Side-chain swaps in an antibody Fv against a PadR domain protein

The starting design was a 226-residue antibody Fv, modelled against helices and an adjoining loop of its target, a transcription regulator PadR N-terminal domain-containing protein. All structures and binding effects described here were predicted by computation, and none was measured.

Target sequence: MTEQMQVQLKKGALEMCVLALLARGESYAYEIASALSSGVGMGEGTIYPLMRRMQDDKLVETRLAESNSGPPRKYYRLTAAGRSAFAAQKREWRAFTTAVDTLLGER

Starting design: VH: QVQLVQSGAEVKKPGASVKVSCKAFGYTFTDYALHWVRQAPGQGLEWVGWIDPHDGNTNYAQKFQGRVTMTRDTSISTAYMELSRLRSDDTAVYYCARQLSIAEAKMIWGQGTMVTVSS VL: DIQMTQSPSSVSASVGDRVTIACRASESVLLFLNWYQQRPGKAPQLLIYAISKLLSGVPSRFSGSGSGTDFTLTINSLQPEDFATYYCQQDDIESWTFGGGTKLEIK

Here is the predicted structure of the unmutated complex.
Amino acid sequence: MTEQMQVQLKKGALEMCVLALLARGESYAYEIASALSSGVGMGEGTIYPLMRRMQDDKLVETRLAESNSGPPRKYYRLTAAGRSAFAAQKREWRAFTTAVDTLLGER
Amino acid sequence: QVQLVQSGAEVKKPGASVKVSCKAFGYTFTDYALHWVRQAPGQGLEWVGWIDPHDGNTNYAQKFQGRVTMTRDTSISTAYMELSRLRSDDTAVYYCARQLSIAEAKMIWGQGTMVTVSS
Amino acid sequence: DIQMTQSPSSVSASVGDRVTIACRASESVLLFLNWYQQRPGKAPQLLIYAISKLLSGVPSRFSGSGSGTDFTLTINSLQPEDFATYYCQQDDIESWTFGGGTKLEIK
């Protein structure tokens, strides 16, 4: 139960985290997965299916880019809908976490 | 090749305004935020603000609120920073810099624009 | 806004020395702590991003470490070209904050 609850809390914010990383600029899926694994402890098995869903939802799109030292890379970037979703989700998260922190006596 | 090319040096009197340009080459201009950073002679780096070229949204350091305006023209991949009511302590090199993505990092700074404010 | 305090403000060292430079954030920094090198008359150049990742082409004598609020740049076996000013930077989606800089001078 405790481990499952930690996973559910992290999953509730993962889409917003992917949007935040891509708001910095386009990136390929491995770097996104690596950053989330390092930062919030979510494994690759969760992140790649999430990114496919976000592409299907038109929050992100892909392009191929030339590489100097290997095969072309598939980059992800935010669509206009993705940028709007990020702004909305970020605002709602700030309001929610402020309210939670107040109730927990953290503020 | 990816680069940011800035407009040339400016000399201004106190109370005037200056507008510095930053033209992007070799990448999709609207995909990355563009930051402005200044450095007074002999001093450290000071963040001025950023613009999202996609929608024109901006965020300015509190110190510059009310004096700085950042704009862009996506048709020519160019960003602008205008600083008004100049003071002598605004004398600095002004840099534009592209937001660093989390991918294979490619940090790109413009060459800098010297702005001198003197009577 | 996060404040970044860098120490020391200057250090004198000899070629071959090991130097460490500290950076302290006023709030916890999760992933986005960068280090720059700046030579006189030049734009800053990125050395390290995401706390510890070396930019391509940066010599392996440079390393970054840290977590939470405390971060370190280490230069092992200084070379003549390493005498420059070094800055840490917090790279938040909302804003950038630079440390005050550390000038590394030849002894």

Numbering is sequential along each chain, with no antibody scheme applied, and binder residues are marked heavy or light. Heavy S101, I102 and A103 in CDR-H3 lay along the target loop from G25 to Y28, while heavy Q99, light F32 and light D91 met target R24. Further salt bridges joined heavy D31 to target R77, heavy D52 to target R83, light K53 to target E31, and light E94 to target K90 and R94. Each trial was made on the running best, initially this design.

1. Heavy Y32F was paired with light D91M. The tyrosine had rested on target G25, and the aspartate had held target R24 through a salt bridge and a backbone hydrogen bond. In this variant, predicted recognition of the target was far poorer than in the running best. No reliable pose emerged. Losing the charge that faced R24 seemed likelier to matter than losing a hydroxyl, but the swaps were not tested separately.

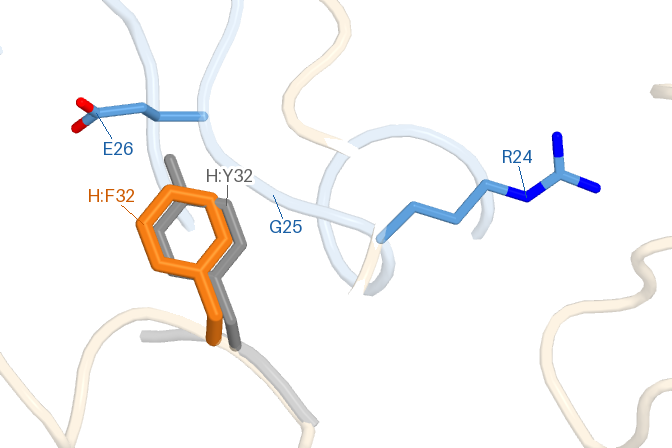
Heavy Y32F near target R24, G25 and E26, with the old side chain gray, the new one orange and target residues blue. Each close-up shows one of several predicted models, with close polar atoms joined by dashes; only those that persist from model to model count as bonds in the text.

2. Heavy L100Y/I102L changed two CDR-H3 residues. The leucine had only grazed target R24, whereas the isoleucine had nestled among target L21, S27, E31 and I32. Carrying both swaps, the binder was severely impaired in predicted binding relative to the running best. Its placement became uncertain. Either the bulkier tyrosine or the shifted branch at heavy 102 could have spoiled a close fit.

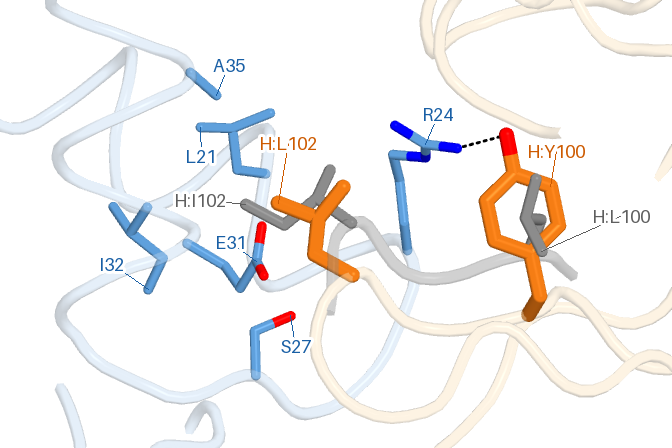
Heavy L100Y/I102L with target L21, R24, S27, E31 and I32.

3. Heavy A103K came with light L31S. The alanine had touched target S27 and Y28, and the leucine target A35 and G39. The pair was predicted to be highly detrimental to binding relative to the running best. New contacts could not be assigned. Lysine may have crowded the loop, and serine may have given up useful nonpolar contact.

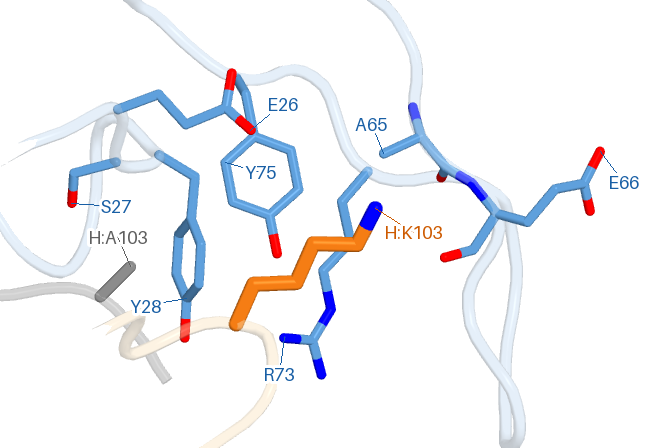
Heavy A103K laid onto the earlier pose, near target E26, S27, Y28 and Y75.

4. Light E94I replaced the CDR-L3 glutamate that had bridged to target K90 and R94. Computed recognition in this variant fell far below that of the running best, and no dependable complex was obtained. Isoleucine cannot pair with a basic side chain, so the lost charge was the probable cause.

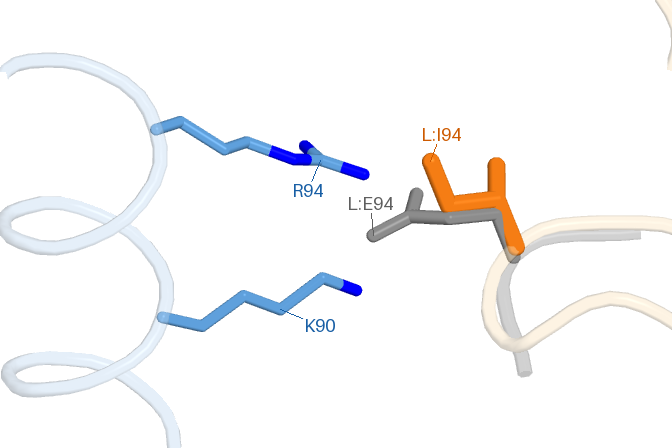
Light E94I laid onto the earlier pose, beside target K90 and R94.

5. Heavy E104Q neutralized a CDR-H3 residue that had made no lasting target contact. With it, the binder was expected to bind much more weakly than the running best. No trustworthy pose resulted, and direct contacts did not explain the loss. Longer-range attraction to target R63 and R73, or an effect on CDR-H3 shape, remained possible.

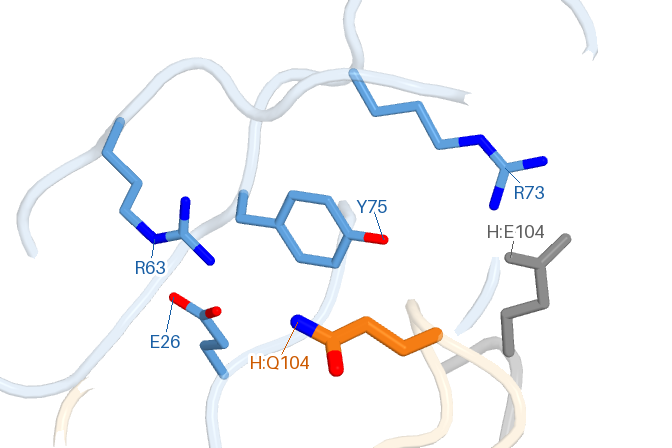
Heavy E104Q laid onto the earlier pose, with target E26, R63, R73 and Y75.

6. Heavy A103N enlarged the alanine that had sat against target S27 and Y28. The swap was computed to be very harmful to binding compared with the running best, and the binding mode was left unresolved. The site probably had room for only a small side chain, a reading also consistent with the lysine in trial 3.

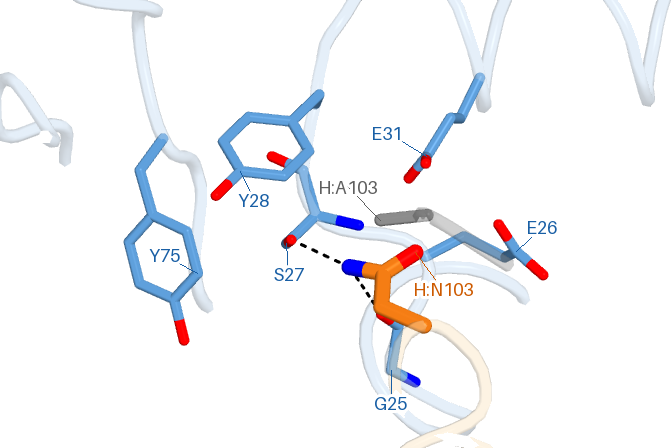
Heavy A103N beside target G25, E26, S27 and Y28.

7. Heavy E104Y was combined with light F32Y. The glutamate had lacked a steady target partner, and the phenylalanine had leaned on target L21 and R24. In this variant, modelled recognition was much poorer than in the running best, with no credible placement. Since replacing heavy E104 had been costly by itself in trial 5, the added hydroxyl at light 32 could not be judged.

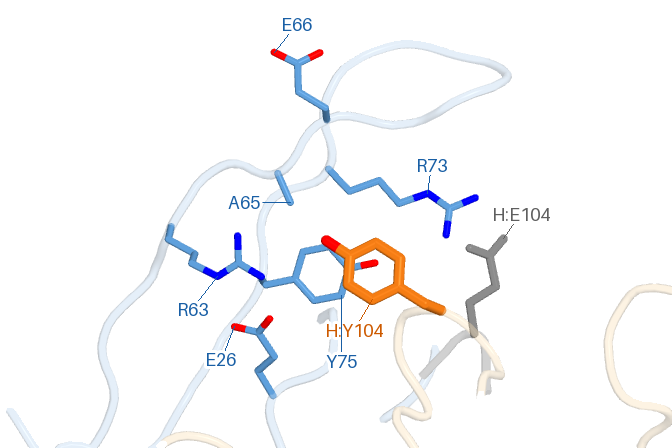
Heavy E104Y laid onto the earlier pose, near target E26, R63, R73 and Y75.

8. Heavy S101L accompanied light L31G. The serine had contacted target G25 and hydrogen-bonded to the backbone of target E26, while the leucine had covered target A35 and G39. Carrying the pair, the binder was greatly impaired in predicted binding against the running best. No firm pose was found. Leucine lacks the bonding hydroxyl and glycine has no side chain to pack, so either could have been responsible.

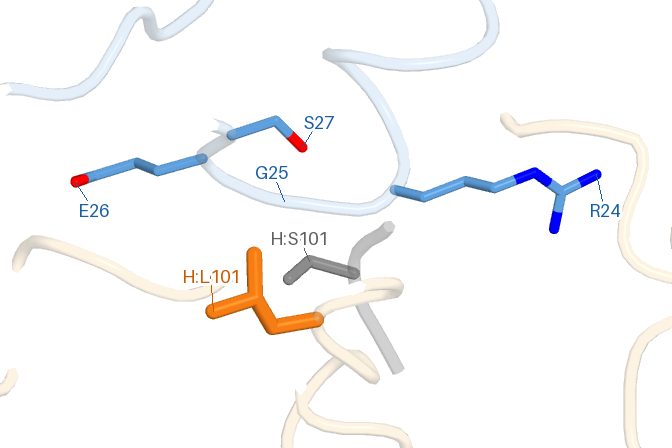
Heavy S101L with target R24, G25, E26 and S27.

9. Light L31I altered the CDR-L1 leucine that had lain over target A35 and G39. The swap was predicted to benefit binding relative to the running best and was carried forward. Isoleucine kept the contact with A35 but not with G39. The contacts alone did not explain the gain, though a more constrained, beta-branched side chain may have suited this helix surface.

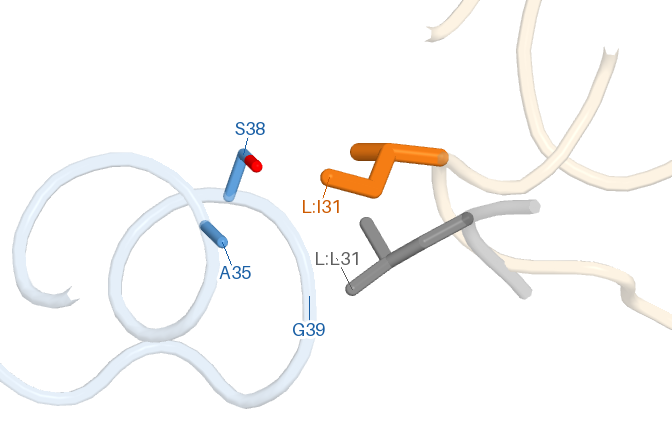
Light L31I beside target A35, S38 and G39.

10. Heavy H54F/D55F placed two phenylalanines in CDR-H2. The histidine had rested against target R83, and the aspartate had made no persistent contact. In this variant, predicted recognition improved over the running best, and both swaps were kept. Heavy F54 touched target A80 and R83, and heavy F55 also met R83. Aromatic rings can lie against an arginine's aliphatic stem or flat charged tip, which plausibly helped, although this trial could not divide the credit.

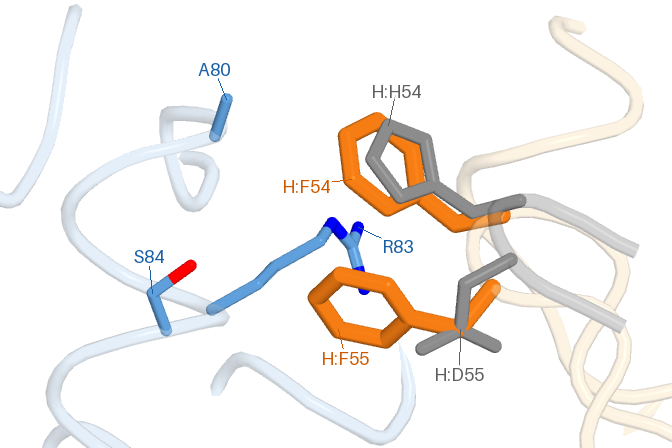
Heavy H54F/D55F with target A80, R83 and S84.

11. Light L55G removed a CDR-L2 side chain that had no consistent contact with the target. Carrying it, the binder was improved in computed binding and became the running best. The glycine made no steady contact either, but light I31 now reached target S38. Any benefit was presumably indirect, perhaps a small adjustment in how the light chain sat.

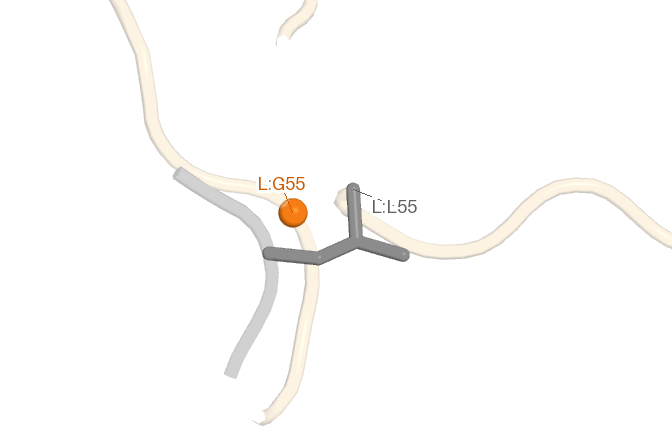
Light L55G, with no target residue close enough to be drawn.

12. Light I93A shortened a CDR-L3 residue that by then packed against target A20 and F86. Relative to the running best, the swap was expected to be strongly detrimental to binding. The complex could not be modelled with confidence. A methyl group was probably too small to cover this hydrophobic patch.

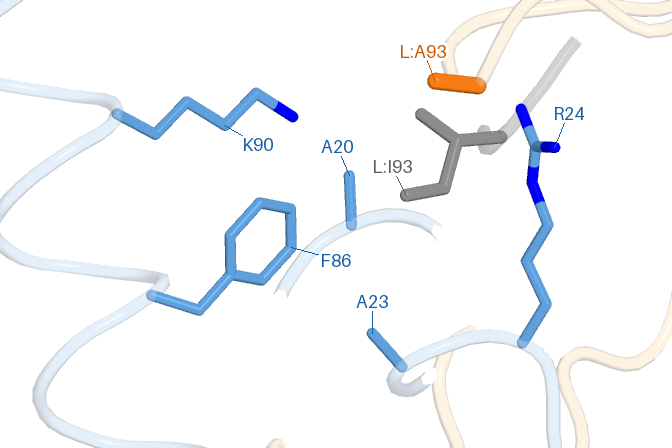
Light I93A near target A20, A23, R24 and F86.

13. Heavy S101D was tried with light D92S. The serine had touched target G25 and bonded to the backbone of target E26, and the aspartate had only brushed target R24. Predicted recognition in this variant was far weaker than in the running best, and its contacts were undetermined. Aspartate could have been unwelcome beside acidic E26. As in trial 8, however, a second swap prevented assigning the loss to heavy 101.

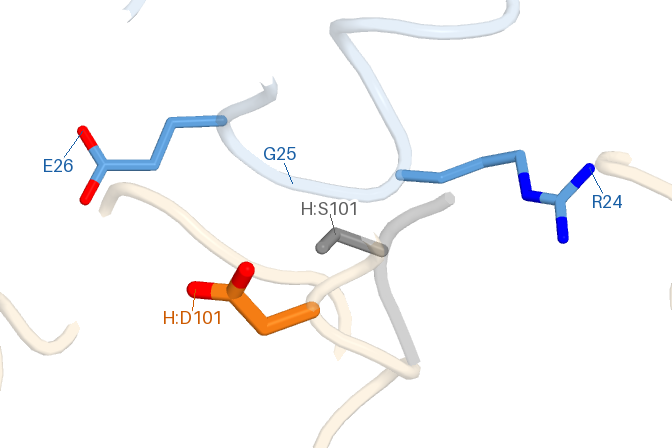
Heavy S101D beside target R24, G25 and E26.

14. Heavy D31E lengthened a CDR-H1 aspartate that had salt bridges to target R77 and R83, plus a backbone hydrogen bond to R83. The binder was essentially unchanged in predicted binding from the running best, and the swap was not kept. Glutamate retained the R77 bridge and the backbone bond but lost the R83 bridge. It also packed against R77 and bonded to the backbone of target E26, close to that residue's like charge. Gains and costs apparently cancelled.

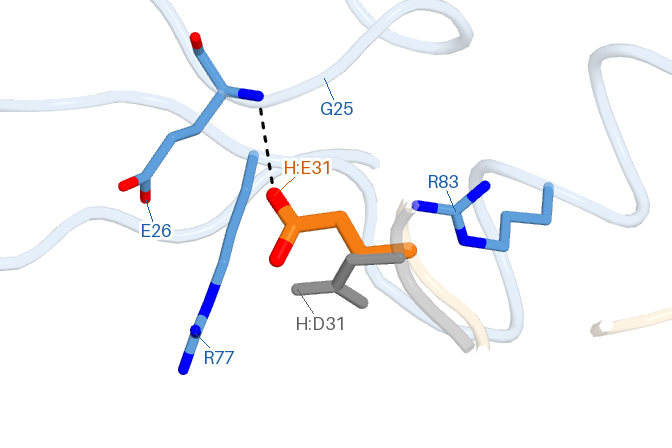
Heavy D31E with target G25, E26, R77 and R83.

15. Heavy F55D restored the starting aspartate in place of the ring lying on target R83. The swap was modelled as detrimental to binding relative to the running best. Aspartate found no stable partner, and light I93 lost target A20 while light L30 picked up target G39. This supported a contribution from heavy F55 itself, leaving that of heavy F54 untested.

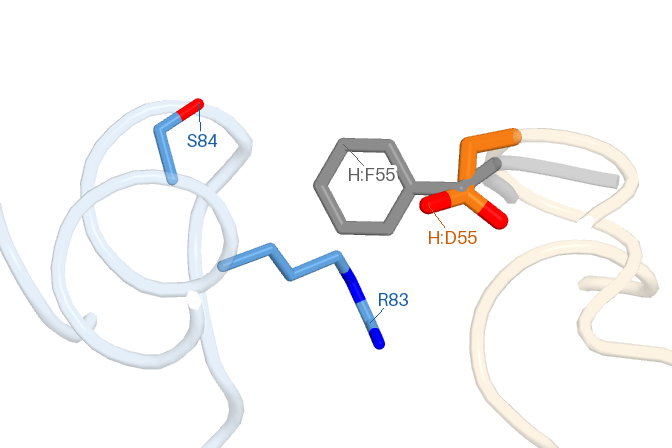
Heavy F55D near target R83 and S84.

16. Heavy I102T put a smaller, polar residue where isoleucine had fitted among target L21, S27, E31 and I32. In this variant, computed recognition was far poorer than in the running best, and no convincing pose remained. Threonine preserves beta branching, so the loss suggested a need for nonpolar bulk. The leucine in trial 2 hinted that shape mattered too, although it was not tested alone.

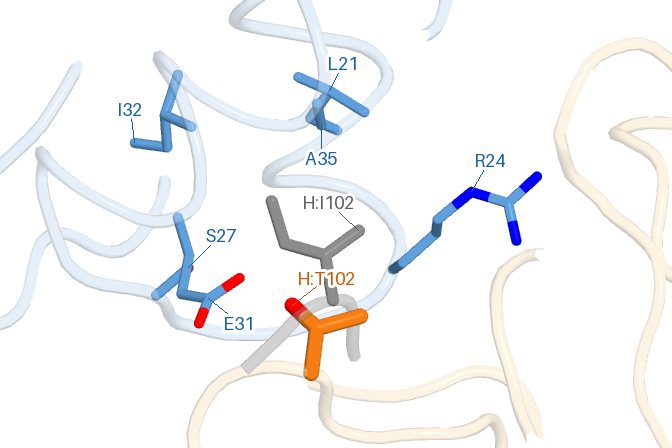
Heavy I102T laid onto the earlier pose, among target L21, S27, E31 and I32.

17. Heavy T28D added a negative charge at a CDR-H1 position that had made only glancing contact with target R77. Carrying it, the binder was predicted to bind about as well as the running best, which stayed in place. Aspartate formed a salt bridge with R77, perhaps adding little because heavy D31 already paired with that arginine.

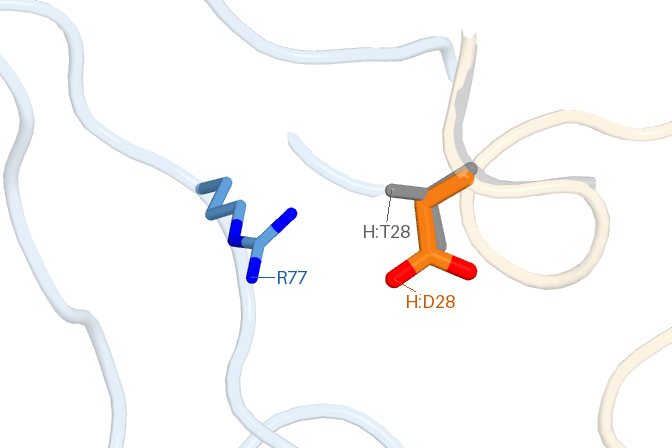
Heavy T28D beside target R77.

The best design overall was that of trial 11, carrying heavy H54F/D55F and light L31I/L55G. It ranked far above the start in predicted binding, and its interface was modelled with confidence.

Final design: VH: QVQLVQSGAEVKKPGASVKVSCKAFGYTFTDYALHWVRQAPGQGLEWVGWIDPFFGNTNYAQKFQGRVTMTRDTSISTAYMELSRLRSDDTAVYYCARQLSIAEAKMIWGQGTMVTVSS VL: DIQMTQSPSSVSASVGDRVTIACRASESVLIFLNWYQQRPGKAPQLLIYAISKLGSGVPSRFSGSGSGTDFTLTINSLQPEDFATYYCQQDDIESWTFGGGTKLEIK

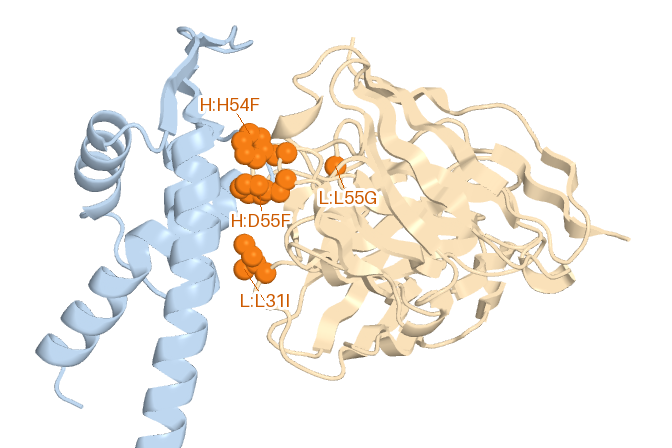
The whole final complex, with the target pale blue, the binder pale orange and side chains that differ from the start as orange spheres.

Against this target, the predictions favored a close-fitting CDR-H3, with isoleucine at heavy 102, a small residue at heavy 103, and glutamate at heavy 104 despite its lack of a steady partner. They also favored hydrophobic bulk at light 93 against target A20 and F86, an acid at light 94 facing target K90, isoleucine at light 31 on target A35 and S38, and glycine at light 55. Target R83 was better served by an aromatic ring than by an acid at heavy 55, alongside heavy F54. Heavy S101 on the target loop and light D91 and F32 at target R24 looked worth preserving, on the weaker evidence of paired swaps. The changes to avoid were enlarging heavy 103, shrinking the isoleucines at heavy 102 or light 93, and neutralizing light 94 or heavy 104. Adding or lengthening an acid near target R77 brought no predicted gain.